# Fitting a helical minibinder to OEOE_1093

The surface this binder covers is a patchwork of loops and helices, with aromatic rings lying among polar and charged side chains. It belongs to the UPF0398 protein OEOE_1093 from Lactobacillaceae. The 63-residue minibinder meets it mainly through its second helix.

Target sequence: MQTRLWVTGYRSFELGAFNDKDPKIEVIKRALKENLIDQLENNGLEWIITGGQMGTEQWTCETAIGLKKDFPQLKIALMLPFSNFAANWNQEHQVKLTDLRTRVDFSEALSKESYKSPIQLRNFQAFMLKHTDGALMVYDPDNPGKAEFEYKAIQAYQLEHPDYSLKTIDFDMLTDISNEIEEEKRPW

Starting binder: QNLSPEQKKIYKDLVPEFKRLAGERLTQEMSEQAAEYIVFSERAGWTEEEILKRLKKVLEEEQ

Folding the sequences together gives this model.
């Protein structure tokens, strides 16, 4: 039973998704939606636990909020590693994060202090692993980026916790979904 | 903004370099996301060289 799922992956910058209308966003949100519905219907998913990073994590929050109508048992946690997580973001980006934090079921910073060292990020990953039963990543191991940090932490955790699951949404799967979306737009 | 001394150094080195490499493709949003990513990457323990390599890869894949 996979009741608590950590969802993370590429940041929007890593994907070159620099505006809200980038077609990659629709594809990724569709992929997240399909995988989350499968977990909700077939694996007893109750909690989606994610972070506040622009990209996969915020898109997961947006997608999961939309699923609550059809899956009222679904809960969403948006966790931050420290208290000043987004303090250096521009105002528009900070407003978007604040809006998501008010719309999810739970949101807190793990460390109540400001950023001090990379140890706070490692502690955050350990917290996310300990409080979930598996992970879903938008990530392709053949194209590592900053998301490799989470991927390697999950792989290391699985060595000591063989029941901890990992599923990746890679570029081949995203291509398949992109083709499905294009087929839906064809004239009849 | 309220950056550490190390973050200020990396910011001053890499934001102008990202803008130069992006050239005419550059938008305000790209520049701001790059700056935010640079700070995050320093927090995660990446060196200036590692961050620059990633910035270049993002621009290459954007094509």

All structures and outcomes here are computed predictions, and none comes from an experiment. Each design alters the running best, which at first is the starting binder.

## Along the binder's three helices

What happens with F18->I, which replaces a helix 1 ring resting against target F13? Computed binding goes down sharply. The binder cannot be placed reliably, suggesting that the smaller, branched isoleucine is a poor substitute for the ring, either against the target or within the binder's fold.

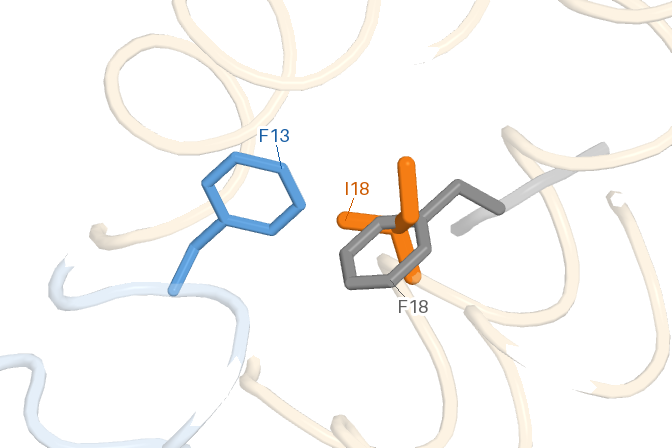
F18->I beside target F13, with the old side chain in gray, the new one in orange and the target in blue. These views use one predicted model apiece and draw its polar contacts as dashes; the text goes by what most predictions agree on, which may be fewer bonds.

Can lysine stand in for arginine on helix 2? R43->K replaces a residue that touches target F82 and Y115, hydrogen-bonds to the target F85 backbone, and bonds to Y115 through its own backbone. Predicted binding is essentially unchanged, and the running best keeps arginine. Lysine still lies against both rings, though the hydrogen bonds disappear, as does the packing of binder E36 and V39 against target H93 and N88, respectively. Reaching the rings may be what matters most.

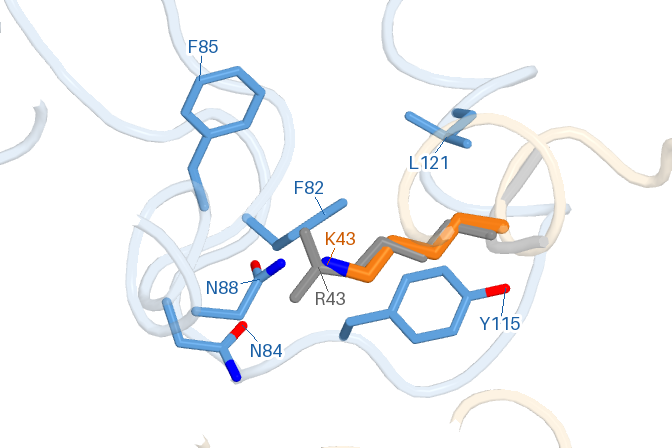
R43->K among target F82, F85 and Y115.

How does the same swap fare on helix 3? R54->K changes a side chain that leans on target E14 and hydrogen-bonds to the backbone of target P144. It is predicted to destabilize the complex severely. No dependable arrangement emerges, so positive charge alone seems insufficient here.

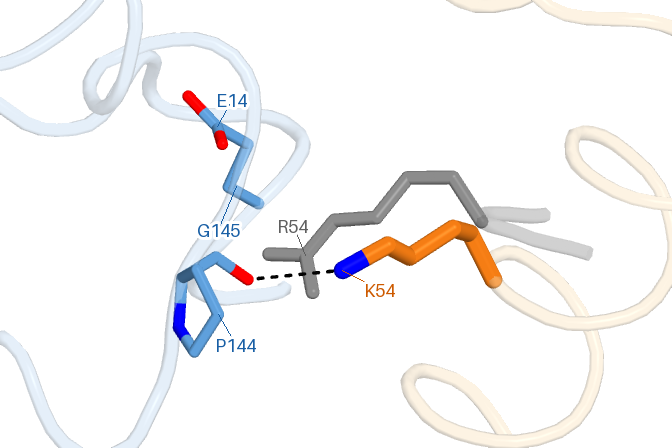
R54->K near target E14, P144 and G145.

What about V58->Y, one turn along, where valine nestles against target F13 and E14? The predicted effect is strongly negative. The new contacts are uncertain, but tyrosine may be too bulky for the space valine occupies.

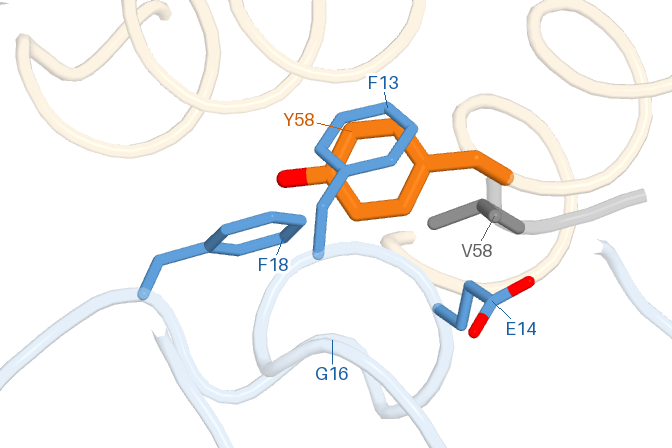
V58->Y laid onto the earlier design's pose, with target F13, E14 and F18.

## Around target F13, E14 and F18

Binder E29, on helix 2, touches target F18 and hydrogen-bonds to target H93, while sitting near the like-charged target E92. What does E29->S do? It is predicted to weaken binding greatly. With no trustworthy model of the complex, one guess is that serine is too short to keep those contacts, outweighing any relief from repulsion.

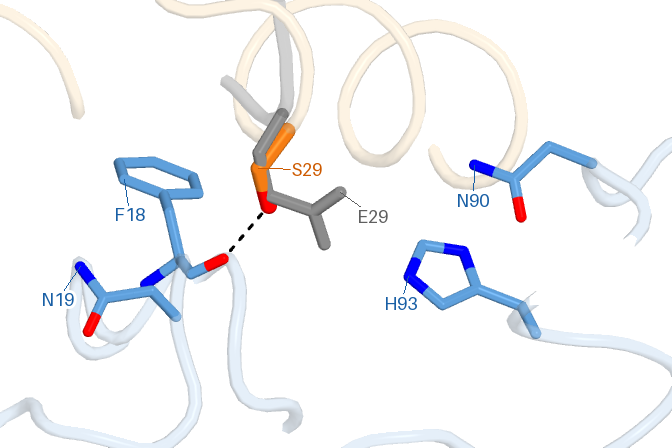
E29->S near target F18, N90 and H93.

Back on helix 3, how does R54->M affect the position that meets target E14 and the P144 backbone? This design underperforms badly in silico, and its placement is unresolved. Since neither a charged nor a neutral long chain substitutes, arginine's flat, hydrogen-bonding tip may matter in this version of the binder.

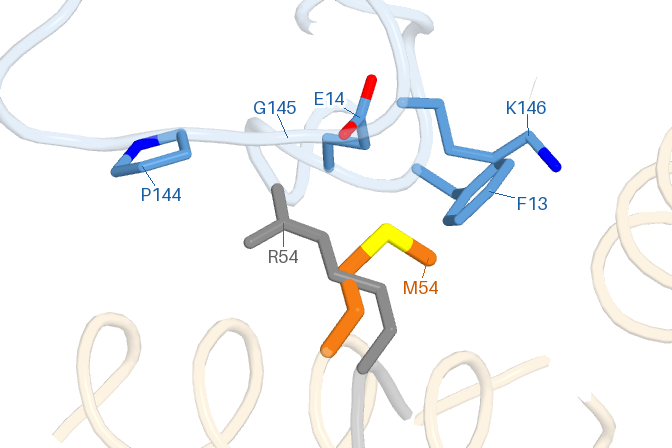
R54->M with target E14, P144 and K146.

Does M30->I suit the helix 2 position where methionine lies against target F18? Computed binding drops steeply, leaving no clear binding geometry. Isoleucine is also hydrophobic, but it branches near the backbone and may lack the flexible reach this contact needs.

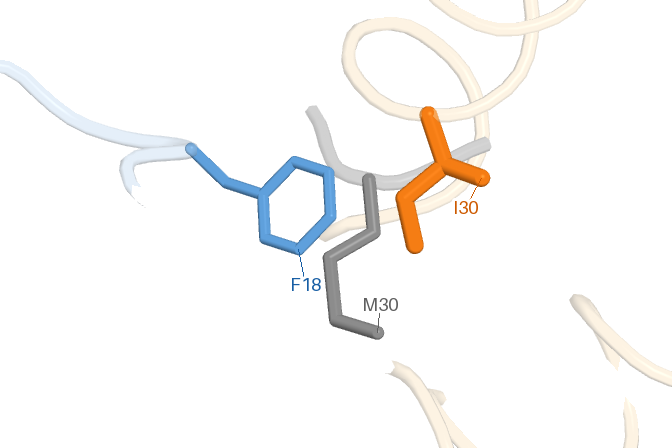
M30->I beside target F18.

What if E29->R reverses the charge of the glutamate that contacts target F18 and H93? The predicted effect is heavily negative, and the model cannot settle on an interface. Arginine could in principle attract target E92, but this result and the serine one suggest that glutamate's fit and its bond to H93 count for more.

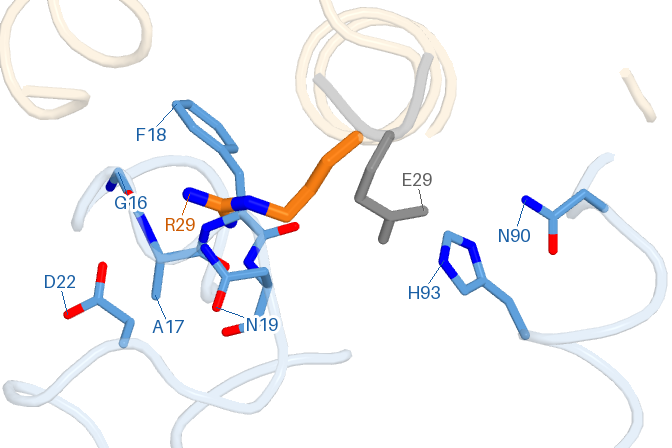
R29 from E29->R, laid onto the earlier design's pose near target F18, N90 and H93.

Binder Q33, on helix 2, hydrogen-bonds to target S12 and touches target F18. How does Q33->H compare? It is predicted to destabilize the complex substantially. Its contacts cannot be read with confidence, though a rigid ring may be unable to put a polar atom where glutamine does.

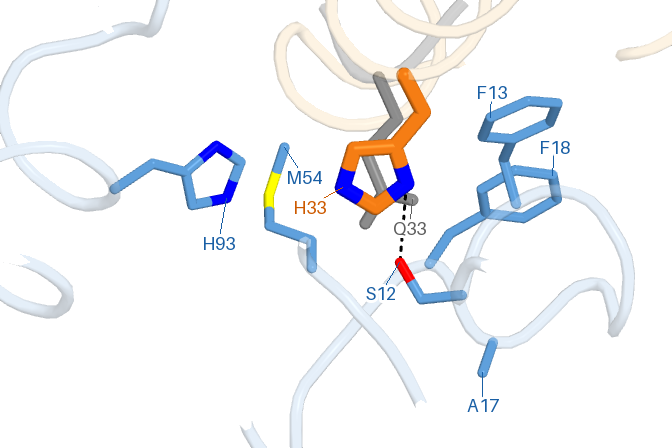
Q33->H among target S12, F13 and F18.

## Helix 2, from target R11 to the N88 loop

What follows from F40->E, which puts an acid in place of a binder ring lying against target R11, Q53 and K146? Computed binding goes up, and this design becomes the running best. Glutamate keeps those neighbours while adding a salt bridge to R11 and a hydrogen bond to Q53. The likely reason is that a carboxylate complements a polar, positive patch that phenylalanine mostly just covers.

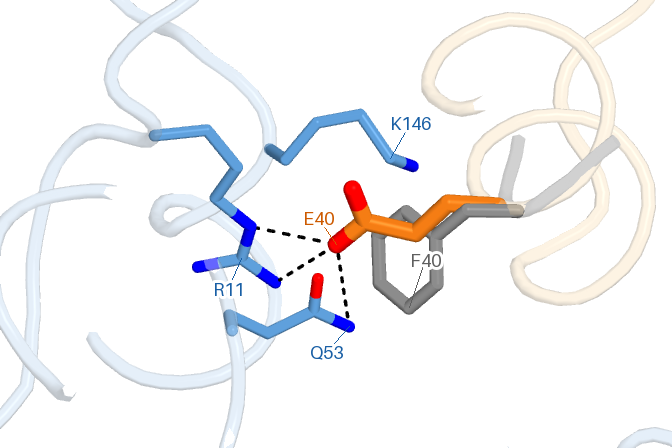
F40->E with target R11, Q53 and K146.

With E40 carried forward, what does R43->H do where arginine meets target F82, F85 and Y115? It is predicted to weaken binding drastically, and no reliable complex is found. Given that lysine was tolerated earlier, the site probably prefers a long, positive side chain to a shorter, mostly neutral ring.

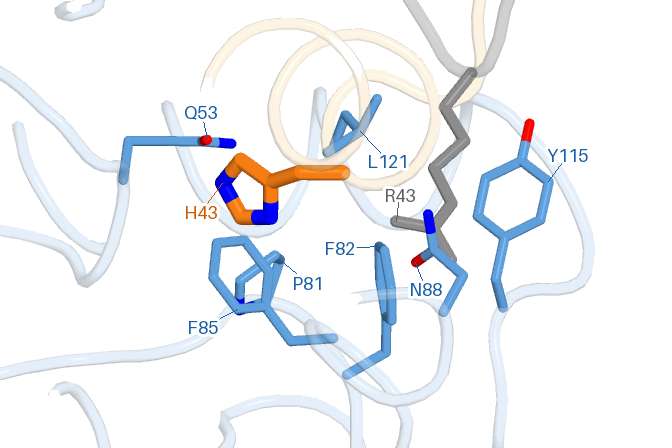
R43->H laid onto the earlier design's pose, with target F82, F85 and Y115.

How about V39->T, which turns a methyl into a hydroxyl on the valine touching target N88? The design falls far below the running best in silico, with no well-defined placement. Added polarity may be responsible, but the contacts don't explain the size of the drop: the lysine design at position 43 lost this same packing at no clear cost.

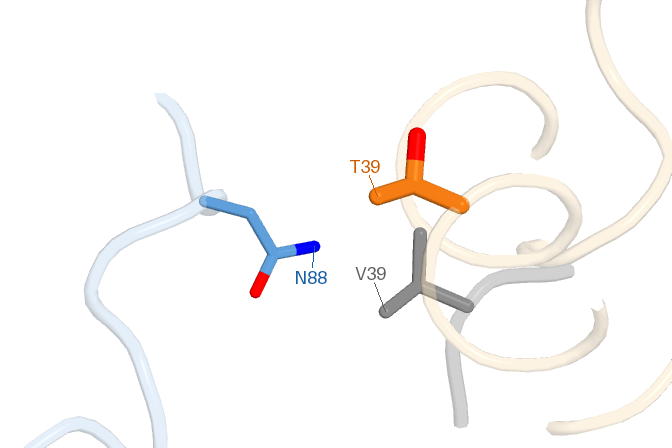
V39->T laid onto the earlier design's pose beside target N88.

What do A34->L and R43->S do together, replacing the alanine against target F13 and the arginine against target F82 and Y115? Computed binding goes down a long way, and the bound arrangement is uncertain. Leucine could crowd F13 and serine could fall short of the other rings, but their effects cannot be separated.

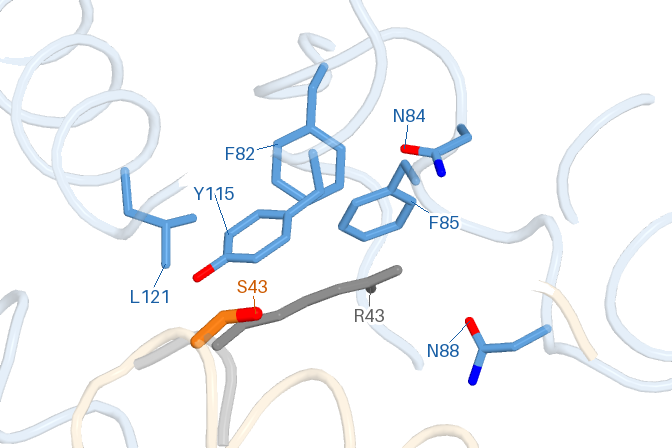
R43->S laid onto the earlier design's pose among target F82, F85 and Y115.

## The binder's loops and the interface rim

Binder Q1 has no steady target contact, while W46, in the loop after helix 2, rests on target G145 and K146. What comes of pairing Q1->M with W46->D? The pair is predicted to stabilize the complex, and both changes join the running best. M1 now touches target N88 and D46 forms a salt bridge with target K146, while binder R54 loses its bond to the target P144 backbone. The charge pairing, the new packing or both could account for the gain.

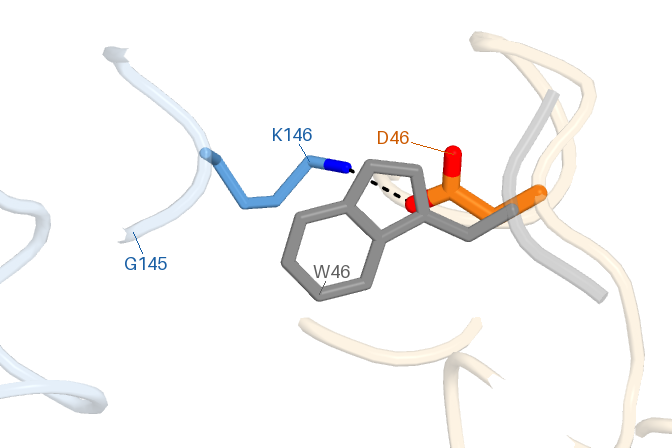
W46->D beside target G145 and K146.

Does E42->L matter, at a helix 2 glutamate that only grazes target Y115? It outperforms the running best in silico and is kept. Leucine also makes only glancing contact with Y115, so the contacts don't explain the gain. It might help by steadying the binder's helix.

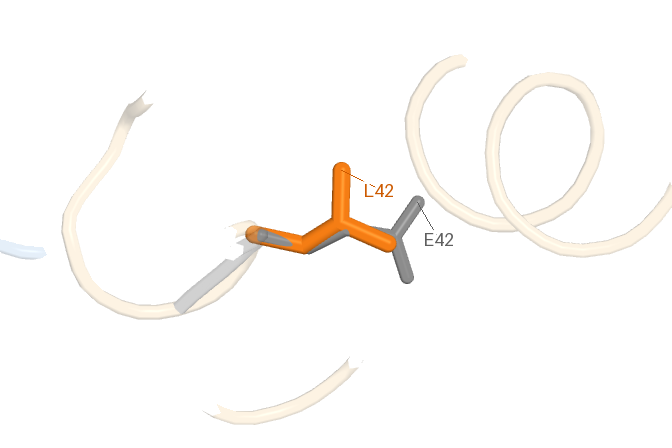
E42->L, with no target residue close enough to be drawn.

## The whole interface

The best design overall carries Q1->M, F40->E, E42->L and W46->D. It far outperforms the starting binder in silico, and its interface is modelled with confidence.

Its sequence: MNLSPEQKKIYKDLVPEFKRLAGERLTQEMSEQAAEYIVESLRAGDTEEEILKRLKKVLEEEQ

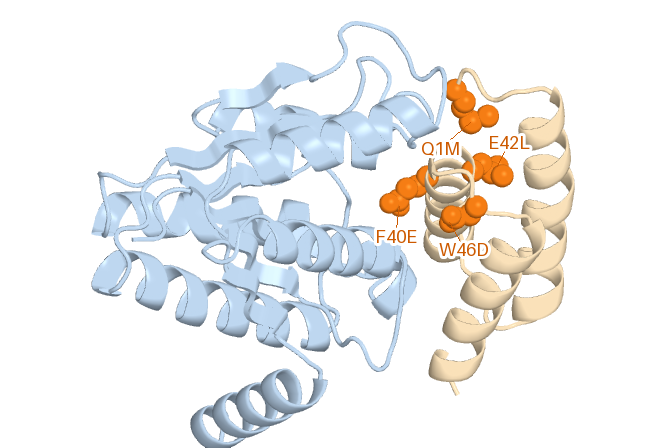
The final complex, with the target in pale blue, the binder in pale orange and the side chains that differ from the start as orange spheres.

The predictions favor a binder that covers the target's rings closely. Binder F18, A34, L55 and V58 surround target F13, while binder E29, M30, Q33 and E62 meet target F18. Along helix 2, binder E32, E36 and Y37 hydrogen-bond to target N90, H93 and E14, respectively, though no design varies them.

They also favor acids facing the target's positive patch: glutamate at binder position 40 for target R11, and possibly aspartate at 46 for target K146, which is tested only alongside methionine at 1. Binder position 43 does best with a long, positive side chain against target F82 and Y115, and position 42 prefers leucine to glutamate.

The changes to avoid, on these predictions, are a large ring at binder position 58, histidine at 33 or 43, and serine or arginine in place of E29. Even mild-looking swaps can be costly, so the safer choices remain phenylalanine at 18, methionine at 30, valine at 39 and arginine at 54.